# Fitting a nanobody to a luciferase-like domain

This site on a luciferase-like domain-containing protein from the Terrabacteria group posed a mixed chemical problem. Its helices carried positively charged arginines, while its loops presented polar backbone alongside nonpolar side chains. A binder covering such a surface has to make up for the water it displaces.

All structures and effects on binding were computed, not measured, with outcomes reflecting how a structure prediction model judged the interface.

Target sequence: MAEPTYPILDPLLHLAYVAAATERLLLATGVLLLPQRNPVVLAKQVASLDVLSGGRFVLGIGVGSVEQEMTAIGVPMAARGARADDYLAAMRALWTGPGPVAHAGRFASFSGVDAHPRPMQKGGPRIVVGGHSPAAFRRAVAHGHGWYGVALDPAAAARCIHGLRRAADEVERPAELGDLEITVTPAERGVLEVGAAPDQPFDKAAVEAFAAAGVDRLVPVMAEITVERPLVSSPSPRAVAERLEALAELVI

Starting nanobody: EVQLVESGGGLVQPGGSLRLSCAASGFTLEYYLMSWVRQAPGKGLEWIGRIDDDAKIAYNPSLKSLVTISRDNSKNTLYLQMNSLRAEDTATYYCARSGDGEFFDDDLEFAYWGQGTTVTVSS

Computed backbone of the complex, before any changes:
């Protein structure tokens, strides 16, 4: 875990900056806590980033599990999964139009909203659901194009994939979502560490173990920049983005 | 500080019923995945069931007919109702809570555990 004083950029602002520095890299939040955001405002932010990135944005969502954080922003923990589902439905309606949208959900209600721009990706970006709980697995199966697991080794990824298969027996998955894509950030930095030696950019055996477990995509850990390191040797945000693009072509 | 205190154990005759309680403090129980787990003398941990943050309940299939999990959110308390008890149900019973943001289905690696309450079923 990062120290409380460690600087972490707002994810949408960070990704807008990365979008400008990259051409092929898929850009994803990993993850936004959907109940913490106004869905009408977020829908516009997401559509804007999708346009800015040329259709490369993937919206990673979660619901939050840290009570102190939810309380600090005045959002109820109660029913946070149902709130996320309603918010996502509202956002999808705003992205698809036509014309002014009305939404009468349990947690979000509005009418007469004609949101622009529309996303570049028809119907909005792909949705990836994060979380390691049964509720998160059910949400991913029911609503997501993919699932995202954070800080997993191959054995833990396999357990999550088993949980996702169980969830598929419990909830209906709409056919338009296709096959569920499994994305994981490895627990160990050395599997796909950005800034690793150029001639050994990833641990091939570890990548193969993730693939055998059923993981479709790995997301590397980005290099850290701190005041305690000489900045002369630190990679620029553009150099980091270019290396991630090259690594994306080499893994799963 | 997260604390879990189980109670309601004791000696019960075969065929009897017992309700265990798990009083939670330091967090709002309703918002977390909560589990009951037991350990019979000389045996490993056995998962009994869970209630998650969507209020969905799942049970160990071998115990499903014998137990009922419930909670009272106004008292921040988790319950395990056990019926038709037999000698093999003699165990220490624990409640457990998942860690923040980390939940696994049927995972016995819980971040917080109570001290346990002992149930003895004596013929």
């Amino acid at each position: 875990m990062a120290e409380p004083t460690y600087p972490i950029l707002d994810p949408l602002l960070h990704l807008a900056y990365v979008a400008a520095a990259t051409e092929r890299l898929l850009l994803a939040t990993g993850v936004l806590l959907l109940p913490q955001r106004n869905p009408v405002v977020l829908a516009k932010q997401v559509a804007s980033l999708d346009v800015l990135s040329g259709g490369r944005f993937v919206l990673g969502i979660g619901v939050g599990s840290v009570e102190q954080e939810m309380t600090a922003i005045g959002v109820p923990m109660a029913a946070r999964g149902a709130r996320a589902d309603d918010y996502l439905a509202a956002m999808r309606a705003l992205w698809t139009g036509p014309g002014p949208v009305a939404h009468a959900g349990r947690f979000a209600s509005f009418s007469g909203v004609d949101a622009h721009p529309r996303p570049m990706q028809k119907g909005g970006p792909r949705i990836v659901v994060g979380g390691h709980s049964p509720a998160a697995f059910r949400r991913a199966v029911a609503h997501g194009h993919g699932w995202y697991g954070v800080a997993l080794d191959p054995a833990a990824a396999a357990r999550c994939i088993h949980g996702l298969r169980r969830a598929a027996d419990e909830v209906e998955r709409p056919a338009e979502l296709g096959d569920l894509e499994i994305t994981v950030t490895p627990a160990e930095r050395g599997v796909l560490e950005v800034g690793a030696a150029p001639d050994q950019p990833f641990d091939k055996a570890a990548v193969e173990a993730f693939a055998a477990a059923g993981v479709d995509r790995l997301v590397p850990v980005m290099a850290e920049i701190t005041v305690e390191r000489p900045l002369v040797s630190s990679p620029s945000p553009r150099a980091v983005a270019e290396r991630l693009e090259a690594l994306a072509e080499l893994v799963i | 500080e997260v604390q879990l205190v189980e109670s309601g154990g004791g000696l019960v005759q075969p065929g009897g019923s017992l309700r265990l309680s798990c009083a939670a403090s330091g967090f709002t129980l309703e918002y977390y995945l909560m589990s009951w787990v037991r350990q019979a003398p000389g045996k490993g941990l056995e998962w009994i069931g869970r209630i998650d943050d969507d209020a969905k309940i799942a049970y160990n299939p071998s115990l499903k007919s014998l137990v009922t999990i419930s909670r009272d959110n106004s008292k921040n308390t988790l319950y395990l109702q056990m019926n038709s008890l037999r000698a093999e149900d003699t165990a220490t019973y624990y409640c457990a809570r998942s860690g923040d943001g980390e939940f696994f289905d049927d995972d016995l690696e819980f971040a917080y555990w109570g001290q346990g309450t002992t149930v003895t079923v004596s013929s």

Numbering is sequential along each chain rather than by an antibody scheme, and every mutation was in the nanobody. Of its binding loops, CDR1 began near target Glu67 and Met77, CDR2 faced target Arg80 and Arg138, and CDR3 reached target Ser65, His132 and Arg166.

## The loops around target Pro134 and His132

The first variant had alanine in place of Glu30, tyrosine in place of Leu33 and leucine in place of Phe104. It ranked far below the start, which remained the running best. Glu30 had only grazed the target, but Leu33 had rested on target Pro134, and Phe104 on target His132 and Cys160. Resizing these side chains may have spoiled the fit, though no reliable pose emerged to show it.

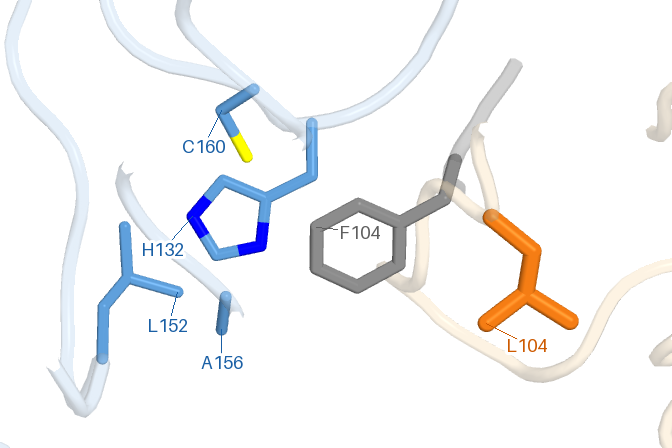
Leucine (orange) in place of Phe104 (gray), with target His132, Leu152, Ala156 and Cys160 (blue). Throughout, dashed lines are the polar contacts of just the one model drawn; the text follows the consensus of the predictions, so the two can differ.

With leucine in place of Arg50 and tryptophan in place of both Asp52 and Lys56, computed binding went down sharply. Arg50 had touched target Pro134, while Asp52 had formed a salt bridge to target Arg138, with Lys56 alongside. The variant could not be placed with confidence. Lost charge pairing and added bulk plausibly outweighed any relief of repulsion between Arg50 and the target's arginines.

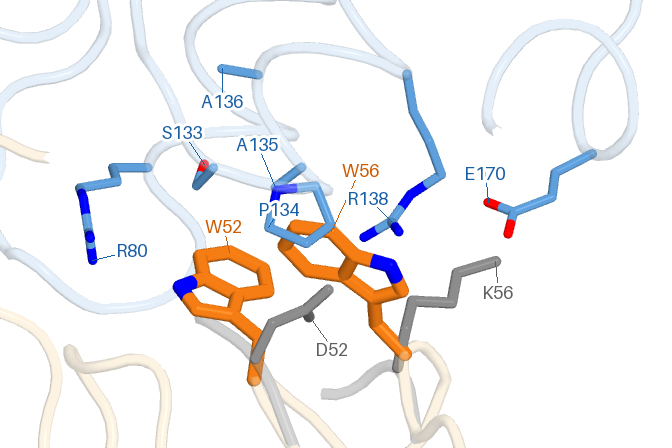
Tryptophans in place of Asp52 and Lys56, laid onto the earlier pose near target Pro134, Arg138 and Glu170.

Histidine in place of Gly101, serine in place of Phe103 and glutamine in place of Asp106 ranked lower. Position 101 lost its backbone hydrogen bond to target Ser65, position 103 its packing against target Ser133, and the salt bridge from position 106 to target Arg166 became a hydrogen bond. Binder Thr28 also lost a hydrogen bond to target Glu67, so the cost may have been shared.

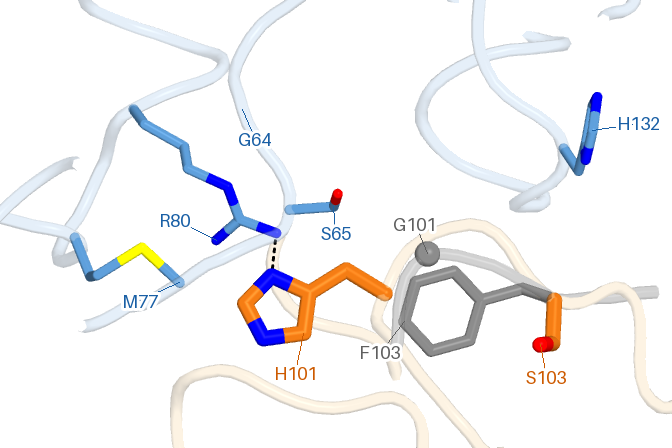
Histidine in place of Gly101 and serine in place of Phe103, overlaid near target Ser65 and His132.

Asparagine in place of both Tyr31 and Asp53, with tryptophan in place of Phe104, gave a predicted loss. Tyr31 had covered target Glu67, Met77 and Ala78, and Asp53 had paired with target Arg80. Asparagine offers neither a broad ring nor a charge, but an uncertain pose left the cause open.

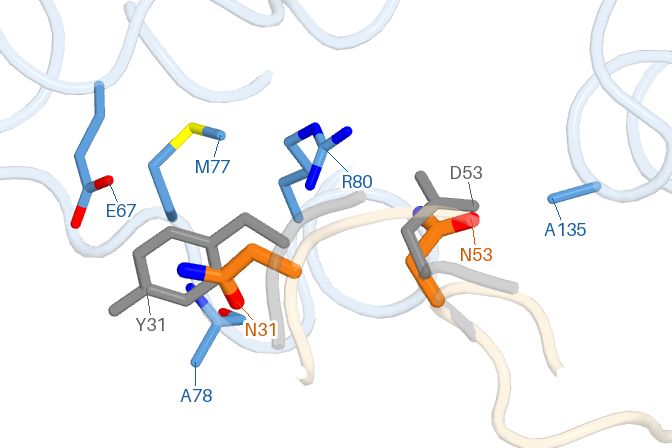
Asparagines in place of Tyr31 and Asp53, with target Glu67, Met77, Ala78 and Arg80.

## Target Arg80 and the surface facing CDR3

Glutamate in place of Asp53 ranked higher and became the running best. It kept the salt bridge to target Arg80 and also reached target Ala135, a contact that binder Asp54 gave up. The extra methylene probably let the same charge sit more comfortably.

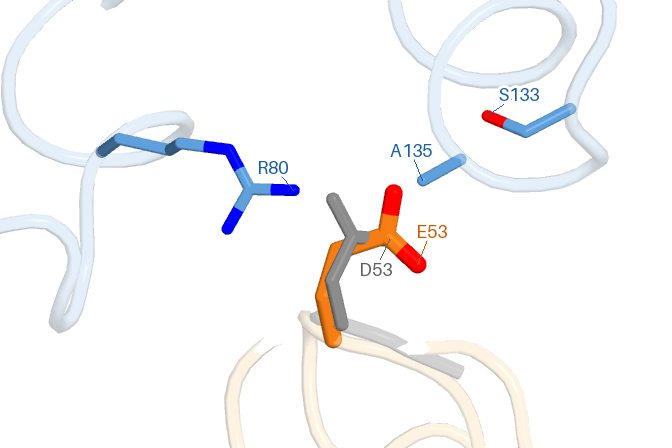
Glutamate in place of Asp53, with target Arg80, Ser133 and Ala135.

Tyrosine in place of Phe104 left the ranking about level and was not kept. Phenylalanine had lain against target Leu152, Ala156 and Cys160 in the running best, whereas tyrosine leaned on target His132, apparently an even trade.

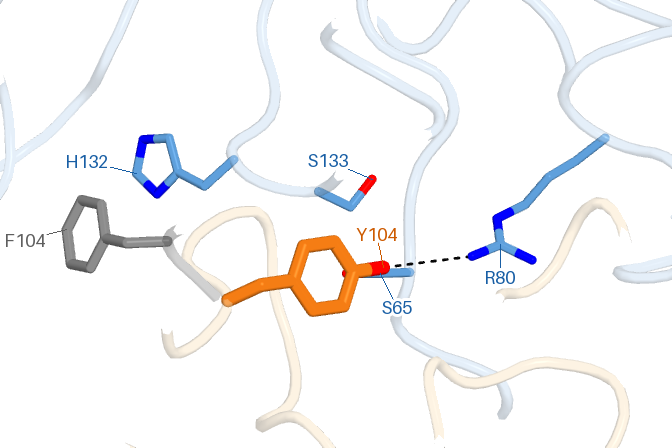
Tyrosine in place of Phe104, overlaid near target His132 and Ser133.

Isoleucine in place of Leu33, tryptophan in place of Glu53 and aspartate in place of Glu109 ranked far worse. The pose moved, Ile33 only brushed target Pro134, and position 109 lost a faint contact. Tryptophan spread over target Val63, Arg80, Gly81 and Ala135, but that surface may have been poor compensation for the salt bridge.

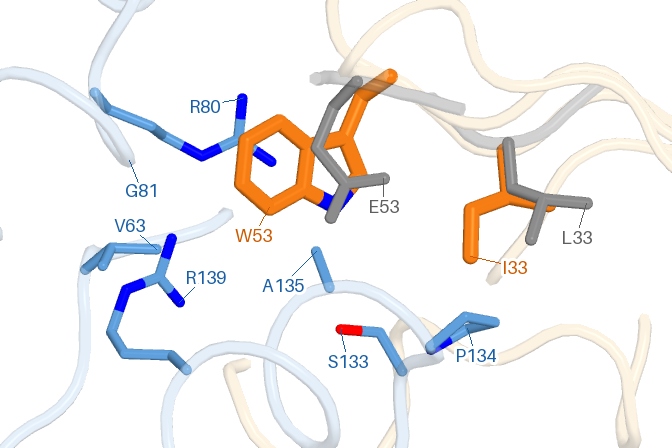
Tryptophan in place of Glu53 and isoleucine in place of Leu33, with target Val63, Arg80 and Pro134.

Methionine in place of Leu33, tyrosine in place of Phe104 and arginine in place of Asp105 brought a predicted gain, and all were carried forward. Met33 still lay on target Pro134, Tyr104 made a backbone hydrogen bond to target His132, and Arg105, like the aspartate before it, made little contact. Elsewhere, binder Glu102 gained packing against the target's Leu33 and Gly62 and a hydrogen bond to its Val63 backbone. Tyrosine alone had changed little, so the combination may have reseated CDR3.

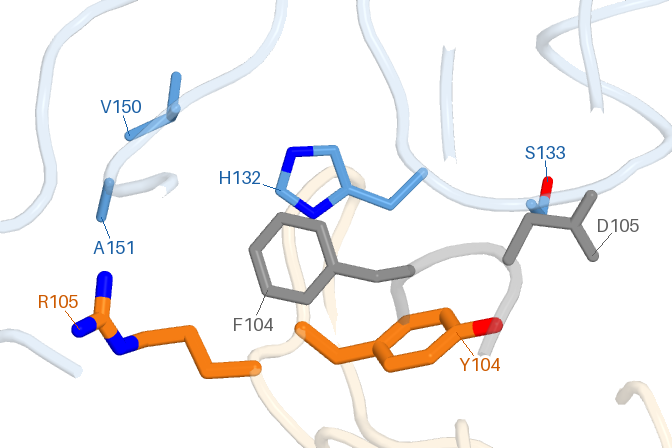
Tyrosine in place of Phe104 and arginine in place of Asp105, overlaid near target His132, Ser133 and Ala151.

## Target Arg138 and the glycine-rich loops

Computed binding went down with glutamate in place of Asp54, aspartate in place of Glu102 and asparagine in place of Phe103. Glu54 added a salt bridge to target Arg139, but the pose changed. Glu102 had hydrogen-bonded to the backbone of target Val63, Gly64 and His132, and Phe103 had nestled among target Val31, Gly130, Gly131, His132, Tyr148 and Val150. Their smaller replacements merely skimmed His132, which likely explained the loss.

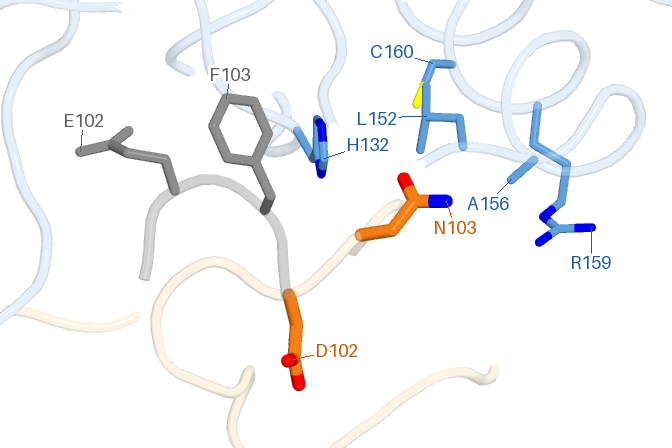
Aspartate in place of Glu102 and asparagine in place of Phe103, overlaid near target His132, Leu152 and Arg159.

Phenylalanine in place of Met33, lysine in place of Asp54 and glycine in place of Asp100 produced a large predicted loss. No dependable pose remained. Lysine reversed a charge that had paired with target Arg138, making repulsion one candidate, along with crowding at target Pro134 and a floppier CDR3.

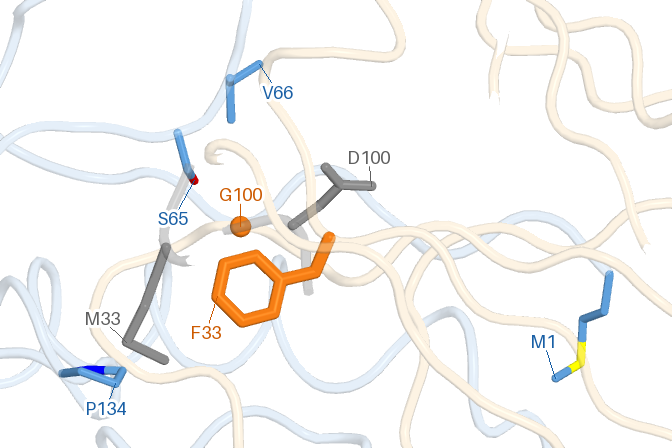
Glycine in place of Asp100 and phenylalanine in place of Met33, with target Ser65, Val66 and Pro134.

A variant with phenylalanine in place of Lys56 ranked about the same and was set aside. The ring kept contact with target Arg138 and added target Glu170. In an altered pose, binder Asp54 reached target Arg139 while binder Glu102 lost packing, so gains and losses may have cancelled.

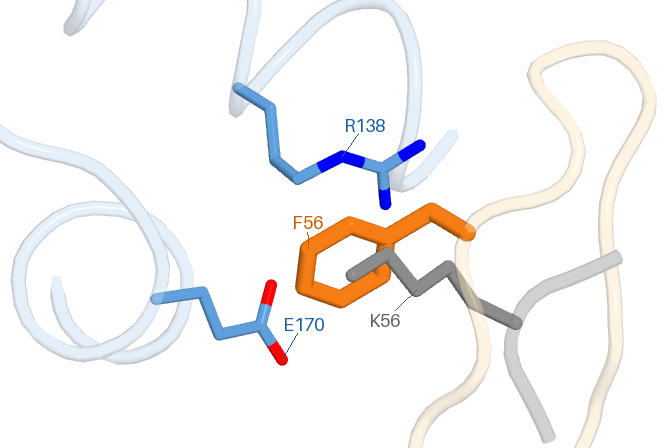
Phenylalanine in place of Lys56, with target Arg138 and Glu170.

Isoleucine in place of Asp100 ranked worse. Aspartate had lightly touched target Ser65 and Val66, and isoleucine settled against Val66, so the contacts did not explain the result.

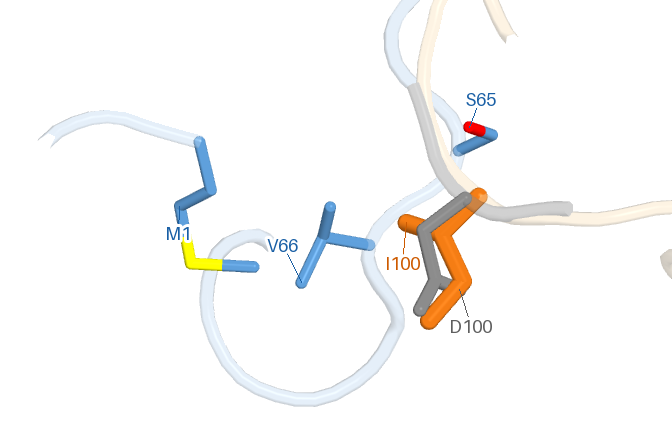
Isoleucine in place of Asp100, with target Met1, Ser65 and Val66.

Glutamine in place of Asp54, asparagine in place of Phe103 and glutamate in place of Asp107 ranked much lower. The salt bridge from position 54 to target Arg138 became a hydrogen bond, and position 107 lost its slight contact with target Arg159. Asparagine again failed to fill the phenylalanine's pocket, probably being too small and polar, and binder Glu102 lost packing too.

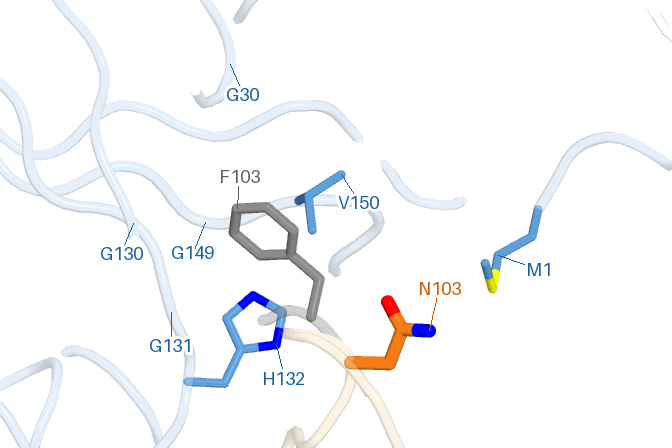
Asparagine in place of Phe103, with target Gly130, Gly131, His132 and Val150.

Arginine in place of Asp52 sent computed binding far down. The aspartate had paired with target Arg138, and the variant had no trustworthy pose. This lone mutation suggested that a long, positive side chain was badly matched to the arginine opposite.

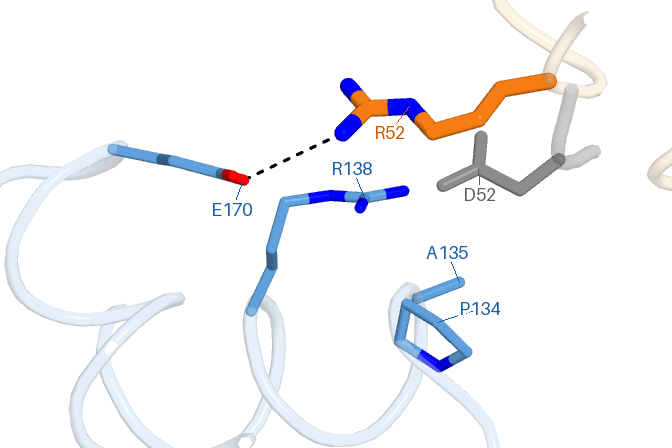
Arginine in place of Asp52, with target Pro134, Ala135 and Arg138.

## Across the site, from target Met77 to Arg139

Valine in place of both Tyr31 and Phe103, with glutamine in place of Tyr104, ranked far lower. Val31 lost contact with target Glu67, Val103 retained only target His132 from the pocket, and Gln104 lacked the backbone hydrogen bond to that histidine. Binder Glu102 also loosened. Nonpolar character alone seemed insufficient at position 103, although it was not tested separately.

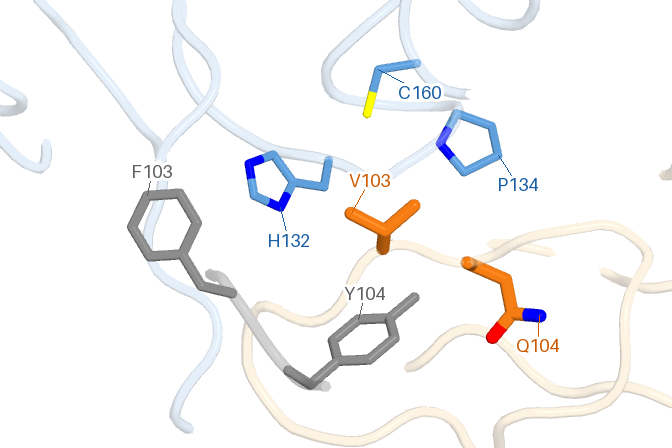
Valine in place of Phe103 and glutamine in place of Tyr104, overlaid near target His132, Pro134 and Cys160.

With aspartate in place of both Glu53 and Glu102, and glutamine in place of Gly101, the predicted loss was large. Asp53 still paired with target Arg80, but the nanobody shifted. Position 101 lost its hydrogen bond to target Ser65, Asp102 found no lasting partner, and binder Phe103 lost part of its pocket. The loop may have needed glycine's flexibility and glutamate's reach.

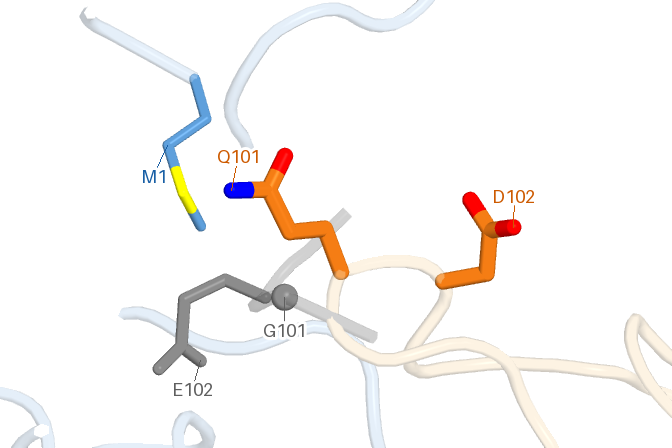
Aspartate in place of Glu102 and glutamine in place of Gly101, overlaid near target Met1.

Glutamate in place of Asp54, serine in place of Ala55 and phenylalanine in place of Lys56 ranked better and became the running best. Where aspartate had bridged only to target Arg138, Glu54 also paired with target Arg139 and took over binder Glu53's contact with target Ala135. Phe56 lay against target Arg138 and Glu170, while position 55 still had no stable contact. The longer acid plausibly helped, but its share was never isolated.

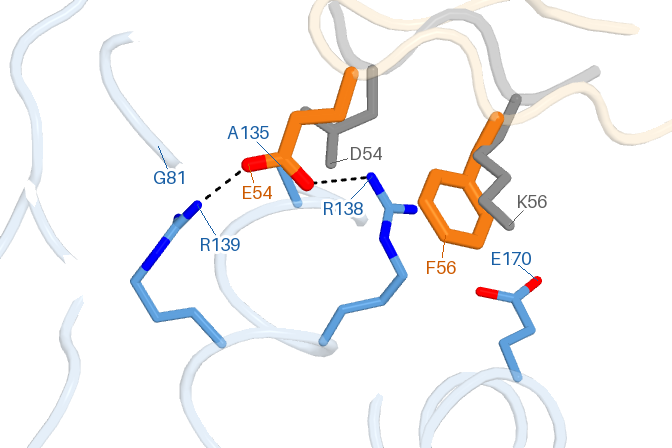
Glutamate in place of Asp54 and phenylalanine in place of Lys56, with target Ala135, Arg138, Arg139 and Glu170.

## The whole interface

That last variant was the overall best, ranking far above the start with a confidently predicted interface. It carried the new residues Met33, Glu53, Glu54, Ser55, Phe56, Tyr104 and Arg105.

Final nanobody: EVQLVESGGGLVQPGGSLRLSCAASGFTLEYYMMSWVRQAPGKGLEWIGRIDEESFIAYNPSLKSLVTISRDNSKNTLYLQMNSLRAEDTATYYCARSGDGEFYRDDLEFAYWGQGTTVTVSS

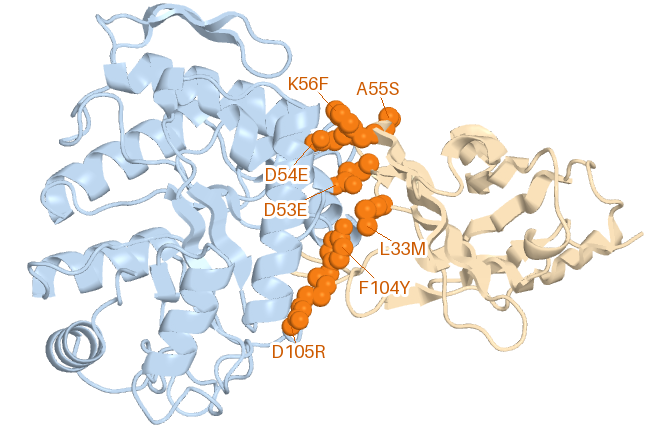
The final complex, with the target pale blue, the binder pale orange and side chains differing from the start as orange spheres.

The predictions favored an acidic CDR2 facing the target's arginines: aspartate at 52 for Arg138, glutamate at 53 for Arg80, and glutamate at 54 for Arg138 and Arg139. In CDR3 they favored glycine at 101, a glutamate at 102 long enough to reach the target's backbone, and phenylalanine at 103 for the pocket by target Tyr148 and Val150. Binder Tyr31, Met33 and Tyr104 supported these contacts, and position 56 accepted lysine or phenylalanine.

The predictions disfavored arginine at 52 and isoleucine at 100, each tested alone. Evidence from combined mutations also argued against removing the CDR2 acids, putting an aromatic ring at 33, enlarging Gly101, or shortening the side chains at 102 and 103.